# Fitting a nanobody to a charged patch on a HicA toxin

A protein surface rich in charged and polar groups is already well served by water. A binder that covers it must replace the displaced hydrogen bonds and find nonpolar surface to rest against. That is the problem at this site on a bacterial addiction module toxin of the HicA family, where aspartates lie among arginine and lysine side chains.

The target sequence: MIHHLKNTPVRKLIRALEQDGFQYRKRKGSQRVYRHPDGRRVVIHYYHAKDTLPPGTLKSFLDGTKWNIDDLKRLRLRRTS

The starting nanobody: QVQLVESGGGLVQAGGSLRLSCAASGSSFYVSASGWYRQAPGKERELVAAIYHSGYTKYADSVKGRFTISRDNAKNTVYLQMNSLKPEDTAVYYCNFIIIFYRGGKPIVEEYWGKGTPVTVSS

Folding the sequences together gives this model.
């Protein structure tokens, strides 16, 4: 899972969060909090939309989203073929 | 427009089992999460169990090991198997669906609640 996304720009991760129904809640410096009406919560740190997340940070992000491989395809973070 | 149809409640003796079901009708939507909440008289509504689109499940501590949530995605139906029931499980159980509609490619997230299904567990 993680190695499929290690070079993914944060802007694509945020677009995917929004497409999955997450809503931006607050910002503290480079930290941004997204919450989903179903109770999921994700914190993402970045300074520029083109930045990428280090592996440990990417893992924490993915854990918060509860995304699996089918979600990555649905959210256009991975090709469907 | 989504309509929820609940079934499976009733009266049962302590130690018994019940299976609740809740079907979401309608078309052109994506289920993000579904689950069950309960409310006993004089208490706040509390989460019992939830299942996310990914298959990840979450349970209240008081029901772990006794209740199992499952779903049938083809029927947009969520199930709660309640085993080893106790009098403190007595409550009205509400199914809940978190649904995403896409209008012009934009996600609209809506929350739907069932009317509630009474469950009474006698000692």
């Amino acid at each position: 899972m993680i190695h499929h996304l290690k070079n993914t720009p944060v802007r694509k991760l945020i677009r995917a969060l929004e497409q999955d129904g997450f809503q931006y809640r607050k910002r503290k410096g480079s930290q941004r909090v997204y919450r989903h009406p179903d109770g999921r919560r994700v914190v993402i740190h970045y300074y520029h939309a083109k930045d990428t997340l280090p592996p440990g940070t990417l893992k924490s992000f993915l854990d918060g989203t509860k995304w699996n491989i089918d979600d990555l395809k649905r959210l256009r973070l991975r090709r469907t073929s | 427009q989504v309509q929820l149809v609940e079934s499976g409640g009733g009266l049962v003796q302590a130690g018994g089992s019940l299976r609740l079901s809740c079907a979401a009708s309608g078309s052109s939507f994506y289920v993000s999460a579904s689950g069950w909440y309960r409310q006993a008289p004089g208490k706040e509504r509390e989460l019992v169990a939830a299942i996310y689109h990914s298959g990840y499940t979450k349970y209240a501590d008081s029901v772990k090991g006794r209740f199992t949530i499952s779903r049938d995605n083809a029927k947009n139906t969520v199930y709660l198997q309640m085993n080893s029931l106790k009098p403190e499980d007595t409550a009205v159980y509400y199914c809940n669906f978190i649904i995403i509609f896409y209008r012009g490619g934009k996600p609209i997230v809506e929350e739907y609640w069932g009317k509630g299904t009474p469950v009474t567990v006698s000692s």

Residues are numbered sequentially along each chain, without an antibody numbering scheme. Each variant is made from the best design so far, the incumbent, and compared with it. All structures, and all verdicts on whether binding rises, falls or holds, come from computation rather than measurement.

## The polar contacts of CDR1 and CDR2

What happens with glutamine in place of Tyr30 and glutamate in place of Ser54? The result is a predicted loss. In the incumbent, Tyr30 of CDR1 lies against the target's Arg74 and hydrogen-bonds to it, while Ser54 of CDR2 bonds to the target's Lys66 backbone and, through its own backbone, to Asn68. The variant cannot be placed reliably, and either mutation could be responsible.

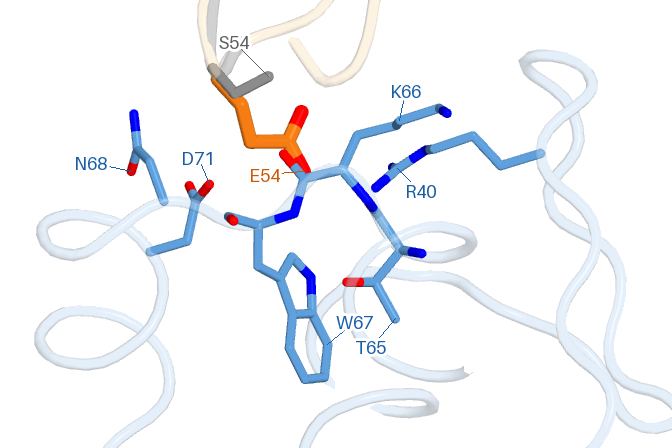
Glutamate in place of Ser54, overlaid on the incumbent's pose near the target's Lys66 and Asn68, with the old side chain gray, the new one orange and target residues blue. Throughout, dashed lines are the polar contacts of just the one model drawn; a bond that most other predictions lack is treated as absent in the text.

How does aspartate fare in place of Ser32 in CDR1? It is predicted to destabilize the complex. Ser32 hydrogen-bonds to the target's His36, Asp38 and Arg40. The variant's geometry is uncertain, but a carboxylate cannot donate a hydrogen bond as a hydroxyl does, and it probably repels Asp38.

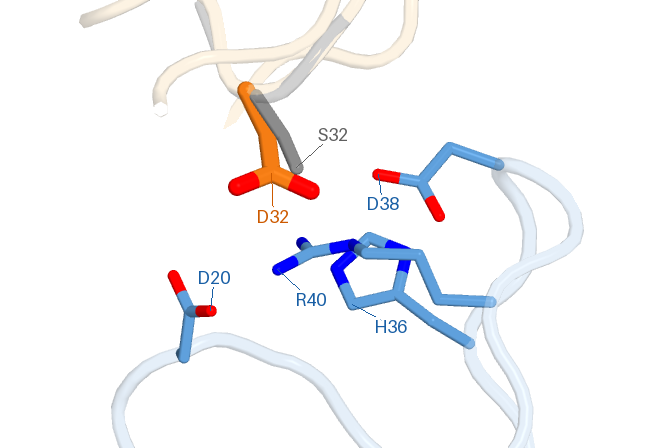
Aspartate in place of Ser32, overlaid on the incumbent's pose beside the target's His36, Asp38 and Arg40.

What does arginine do in place of His53 in CDR2? Predicted binding is about the same, and the incumbent stays. His53 touches and hydrogen-bonds to the target's Asp71. Arginine could in principle form a salt bridge there, but no dependable structure shows one.

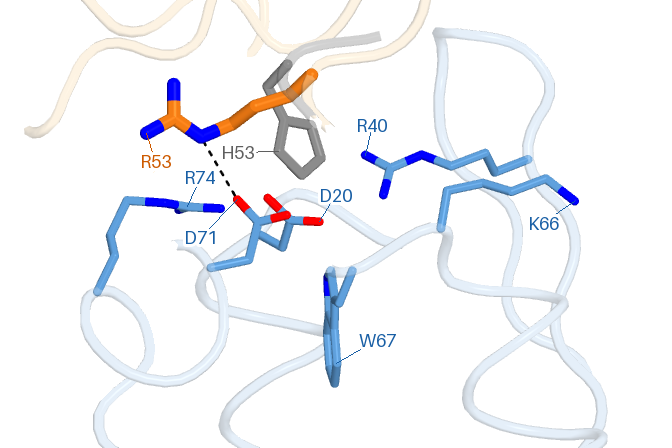
Arginine in place of His53, with the target's Trp67, Asp71 and Arg74.

What follows from lysine in place of Ser32 together with valine in place of His53? This variant is expected to be a weaker binder. Its pose is unresolved. Lysine may be too long for the serine's spot by the target's Asp38, and valine's side chain cannot reproduce the hydrogen bond to the target's Asp71, but the effects cannot be separated here.

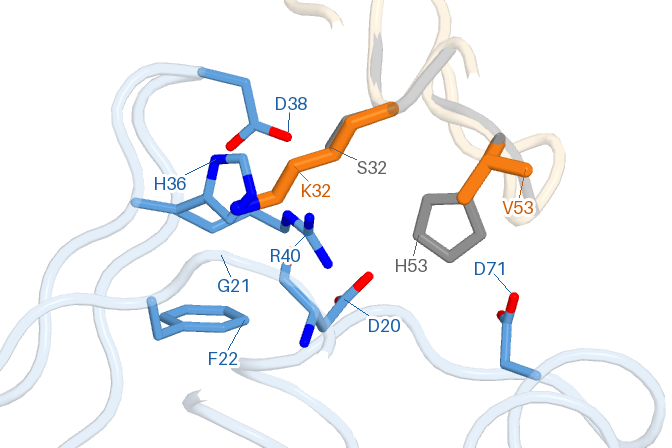
Lysine in place of Ser32 and valine in place of His53, overlaid on the incumbent's pose near the target's Asp38, Arg40 and Asp71.

And asparagine in place of His53? The predicted effect is neutral, so histidine remains. Asparagine only grazes the target's Asp71 and makes no hydrogen bond to it, which suggests that the histidine's bond contributes little.

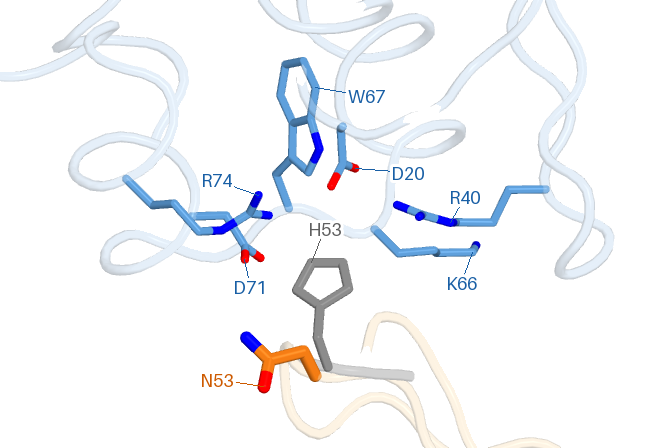
Asparagine in place of His53, near the target's Trp67 and Asp71.

## Around the target's Pro37

What comes of lysine in place of Glu111 in CDR3? It brings a predicted gain, and this variant becomes the incumbent. Glu111 has no consistent contact with the target, whereas lysine rests against the target's Pro37. Its methylene chain plausibly suits the proline ring, and the charge reversal may also help near the target's Asp38, although no salt bridge appears.

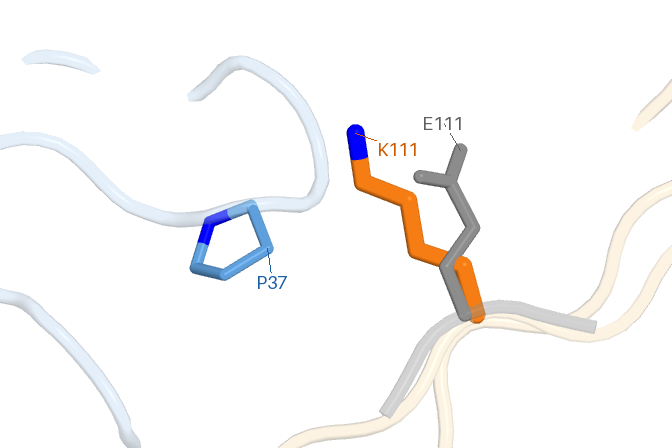
Lysine in place of Glu111, beside the target's Pro37.

How does the complex respond to tyrosine in place of Ser32? The predicted loss is large. Tyrosine keeps a hydroxyl but carries it at the far end of a ring. No reliable pose emerges, and the likely trouble is bulk where serine fits among the target's His36, Asp38 and Arg40.

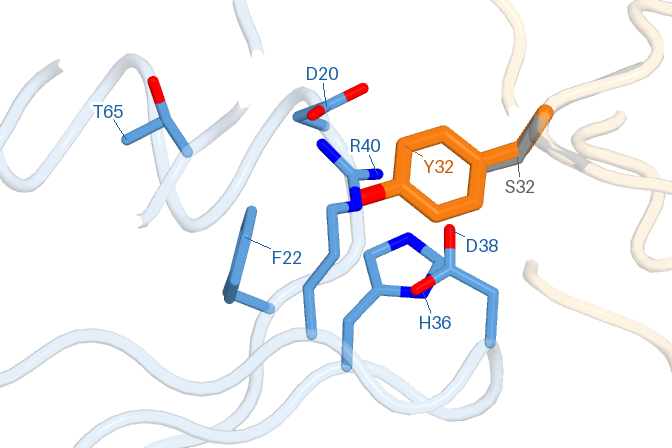
Tyrosine in place of Ser32, overlaid on the incumbent's pose among the target's His36, Asp38 and Arg40.

What about asparagine in place of Val109 in CDR3? The predicted effect is negative. Valine sits against the target's Gly21 and Pro37, neither of which offers a polar side chain. The new contacts are uncertain, but an amide there would probably give up water for little in return.

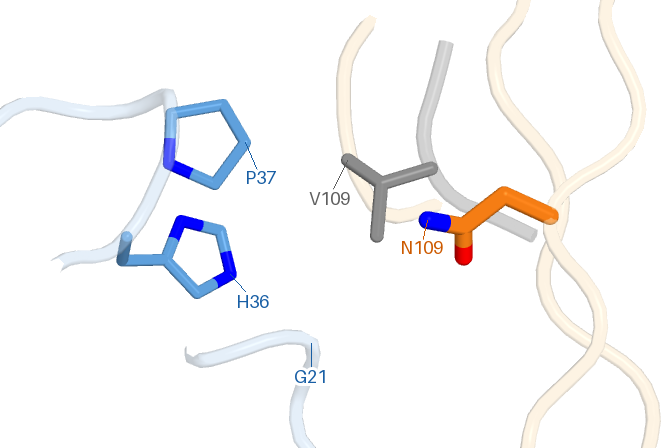
Asparagine in place of Val109, with the target's Gly21, His36 and Pro37.

## Beside the target's Gln19, Lys66 and Arg74

What is the effect of glycine in place of Pro107 in CDR3? The mutation is predicted to destabilize the complex. Proline leans on the target's Gln19 and restricts the loop's backbone. Glycine may sacrifice both packing and stiffness, though the variant is not modelled firmly enough to tell.

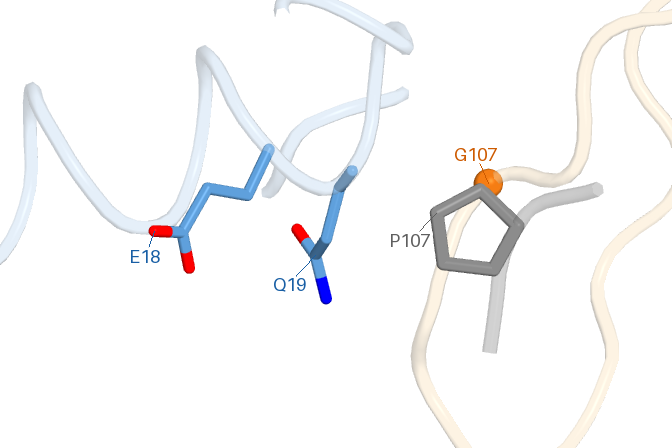
Glycine in place of Pro107, near the target's Glu18 and Gln19.

How does a variant fare with isoleucine in place of both Tyr56 and Tyr102? It is expected to be a weaker binder. Tyr56 in CDR2 lies against the target's Lys66, and Tyr102 in CDR3 hydrogen-bonds to the target's Gln19 backbone. Isoleucine has neither ring nor hydroxyl, but with paired mutations and no trustworthy pose, the loss cannot be assigned to either position.

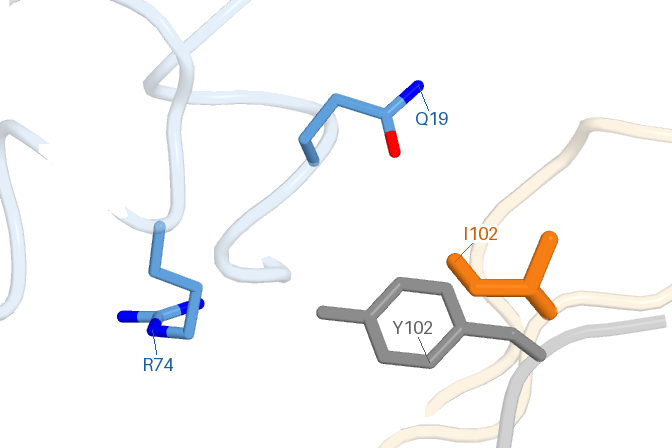
Isoleucine in place of Tyr102, with the target's Gln19 and Arg74.

What happens with histidine in place of Tyr30 and phenylalanine in place of Ser54? Predicted binding hardly moves, and neither mutation is kept. Histidine preserves the hydrogen bond and packing with the target's Arg74. Phenylalanine trades the serine's bonds to the target's Lys66 and Asn68 for packing against Arg40 and Lys66. Meanwhile the binder's Ser32 loses its bonds to the target's His36 and Arg40, and its Ala33 leaves Asp38. The new packing may offset these losses.

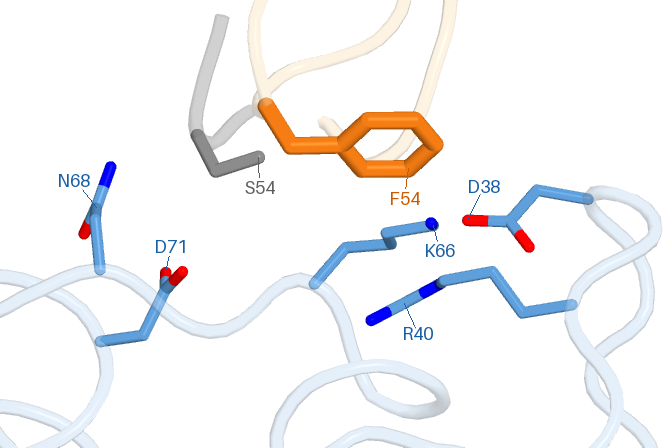
Phenylalanine in place of Ser54, near the target's Arg40, Lys66 and Asn68.

## Facing the target's Asp38 and Asp71

With Lys111 now in the binder, what does asparagine do in place of His53? Again predicted binding is essentially unchanged, and the incumbent stands. In this background histidine only brushes the target's Asp71, and asparagine is similarly loose against Asn68 and Asp71. The binder's Tyr30 gains a hydrogen bond to Asp71, with no evident benefit.

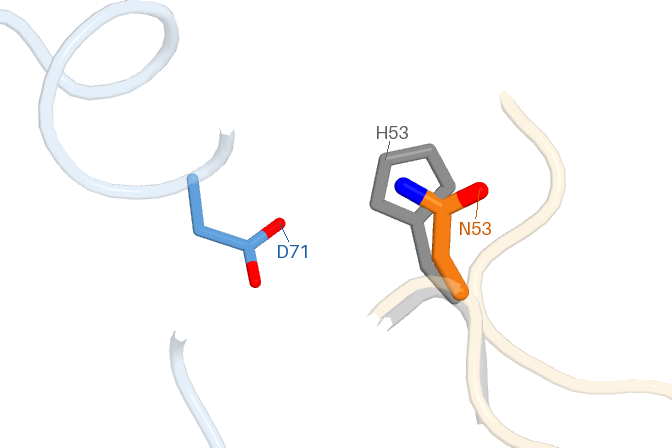
Asparagine in place of His53, beside the target's Asp71.

What follows from lysine in place of Tyr52 in CDR2? The predicted effect is strongly negative. Tyrosine hydrogen-bonds to the backbone of the target's Asp38 and covers Asp38 and Arg40. The variant has no settled pose, but a flexible chain is probably a poor substitute for a broad ring that holds a hydroxyl in position.

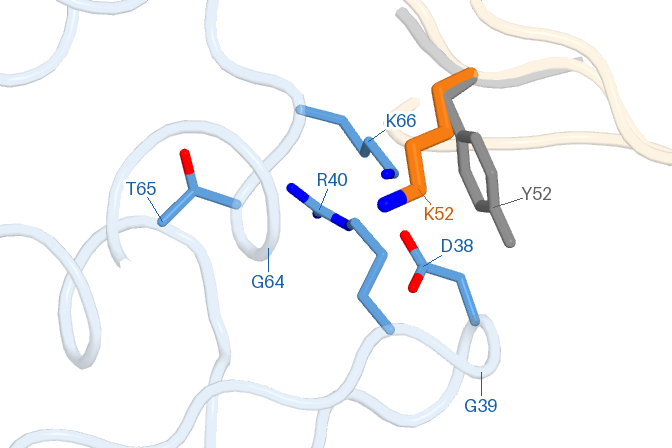
Lysine in place of Tyr52, overlaid on the incumbent's pose by the target's Asp38, Arg40 and Lys66.

What about serine in place of His53 together with asparagine in place of Ser54? The pair gives a large predicted gain and is carried forward. Where histidine scarcely reaches the target's Asp71, Ser53 hydrogen-bonds to it, and its backbone takes over the bond to Asn68 from position 54. Asn54 rests against the target's Lys66 and bonds to it backbone to backbone.

The change spreads across the interface. The binder's Tyr52 and Val109 gain packing on the target's Lys66 and His36, respectively, and the target's Arg74 now bonds to the binder's Tyr102 instead of Tyr30. The binder's Ser32 gives up its bonds to the target's His36 and Arg40. The nanobody seems to seat differently, and neither mutation can be credited alone.

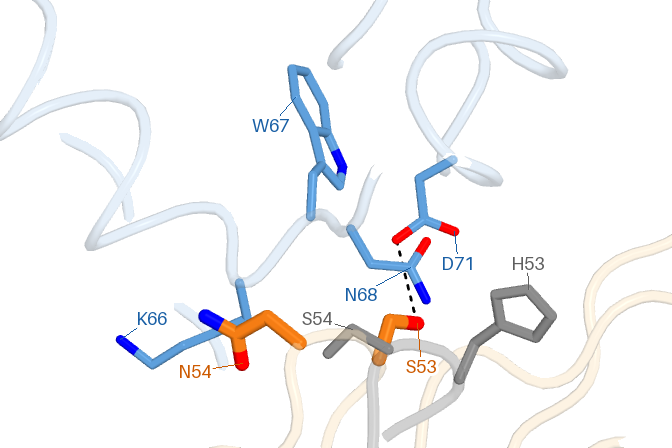
Serine in place of His53 and asparagine in place of Ser54, with the target's Lys66, Asn68 and Asp71.

How does arginine fare in place of Ala33 in CDR1? It is predicted to stabilize the complex and joins the incumbent. Alanine simply touches the target's Asp38, while arginine keeps that contact and adds a hydrogen bond to the Asp38 backbone. Its reach probably explains the gain, perhaps helped by positive charge near an acidic residue.

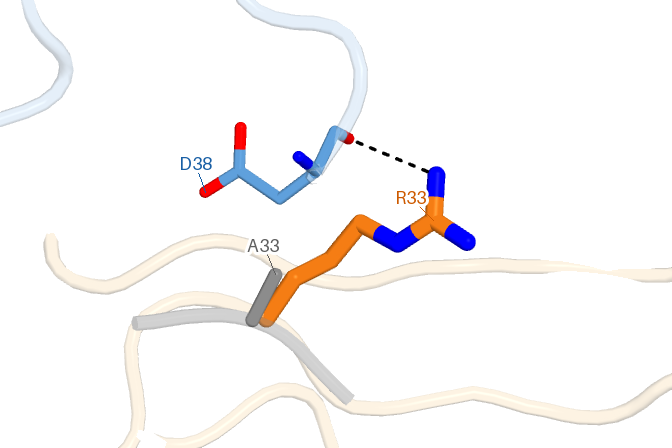
Arginine in place of Ala33, beside the target's Asp38.

## From the target's Gln19 to its Asp38

What comes of glutamate in place of Tyr102? The outcome is a predicted loss. Tyrosine links the target's Gln19 backbone and Arg74 through hydrogen bonds. Glutamate bonds to Gln19 but, despite its charge, not to Arg74, perhaps because it is too short. New bonds from the binder's Tyr30 and Ser53 to the target's Asp71 and Lys66 backbone, respectively, do not make up the difference.

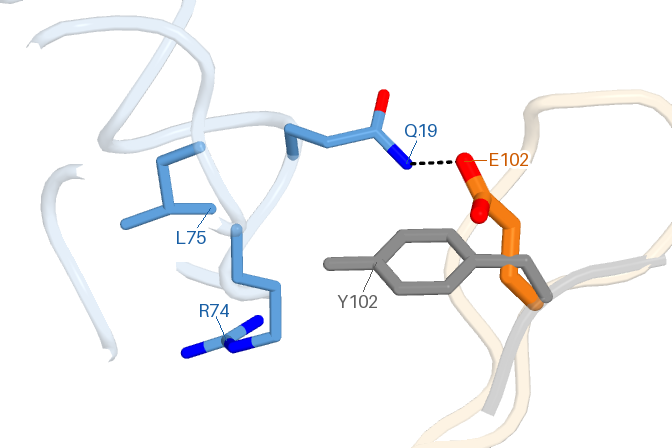
Glutamate in place of Tyr102, with the target's Gln19, Arg74 and Leu75.

What does lysine in place of Ser32 do on its own? This variant is expected to be a much weaker binder. The incumbent's serine still hydrogen-bonds to the target's Asp38, and lysine, though opposite in charge to that partner, yields no convincing pose. Since acidic, aromatic and basic replacements all lose, limited room is the likeliest common cause.

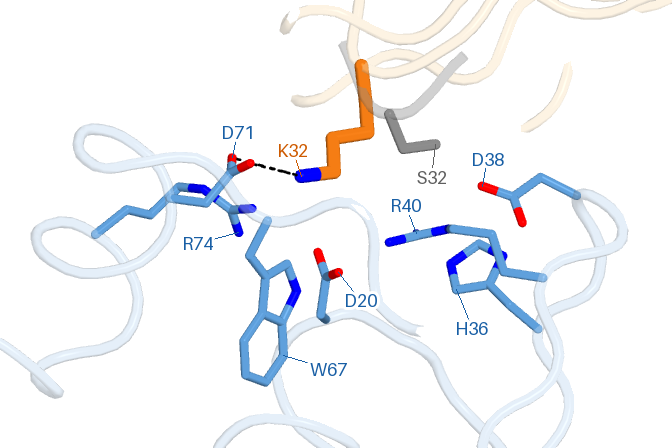
Lysine in place of Ser32, among the target's Asp20, His36, Asp38 and Arg40.

How does the complex respond to phenylalanine in place of Pro107? The mutation is predicted to destabilize it severely. Phenylalanine still lies against the target's Gln19, but the binder's Tyr102 loses its hydrogen bonds to the Gln19 backbone and Arg74. Together with the glycine variant, this suggests that proline helps by shaping CDR3.

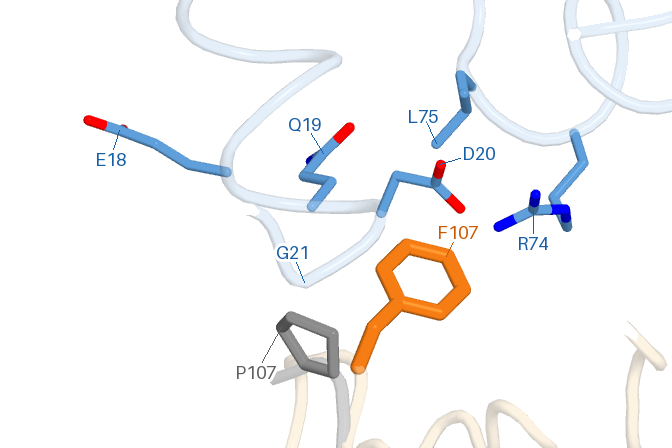
Phenylalanine in place of Pro107, near the target's Gln19, Asp20 and Arg74.

What is the effect of isoleucine in place of Tyr52? A large predicted loss follows. Isoleucine makes only glancing contact with the target's Asp38 and Arg40, without the tyrosine's bond to the Asp38 backbone or its packing on Lys66. The binder's Ser53 also loses its bonds to the target's Asn68 and Asp71, and Asn54 exchanges its backbone-to-backbone bond for another to the Lys66 backbone. New contacts from the binder's Tyr30 and Ile98 to the target's Arg74 and Pro37 do not compensate. The ring appears to support its CDR2 neighbors as well as to bind.

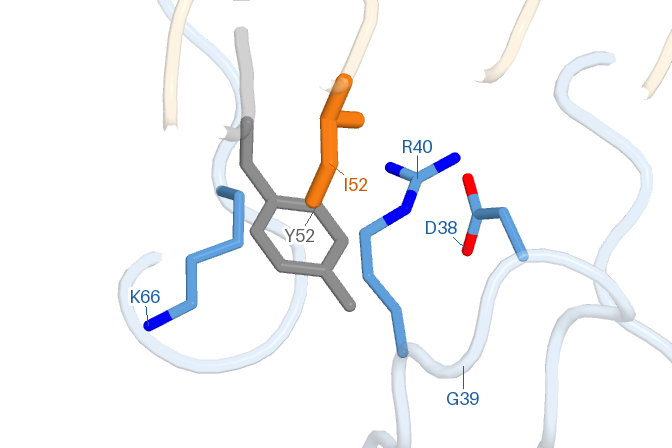
Isoleucine in place of Tyr52, with the target's Asp38, Arg40 and Lys66.

## The whole interface

The best design carries arginine in place of Ala33, serine in place of His53, asparagine in place of Ser54 and lysine in place of Glu111. Its interface is modelled with confidence, and it is expected to be a much stronger binder than the starting nanobody.

Its sequence: QVQLVESGGGLVQAGGSLRLSCAASGSSFYVSRSGWYRQAPGKERELVAAIYSNGYTKYADSVKGRFTISRDNAKNTVYLQMNSLKPEDTAVYYCNFIIIFYRGGKPIVEKYWGKGTPVTVSS

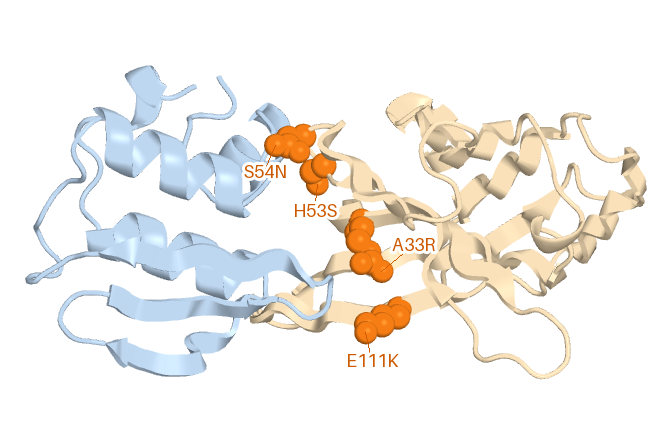
The final complex, with the target pale blue, the binder pale orange and the side chains that differ from the start as orange spheres.

Around the target's Asp38, the predictions favor a small serine at binder position 32, an arginine at 33 that reaches the target backbone, and a tyrosine at 52. Along the target's Lys66, Asn68 and Asp71, they favor the compact polar pair of Ser53 and Asn54, taken together. In CDR3 they favor Tyr102 to link the target's Gln19 and Arg74, Pro107 apparently to hold the loop's shape, and Val109 and Lys111 against the target's Pro37.

They weigh against larger side chains at binder position 32, replacing the tyrosines at 52 and 102 with nonaromatic residues, glycine or a bulky ring at 107, and a polar amide at 109. Opposite charge alone is a poor guide on this surface, where the predictions favor side chains whose size and shape preserve the hydrogen bonds around them.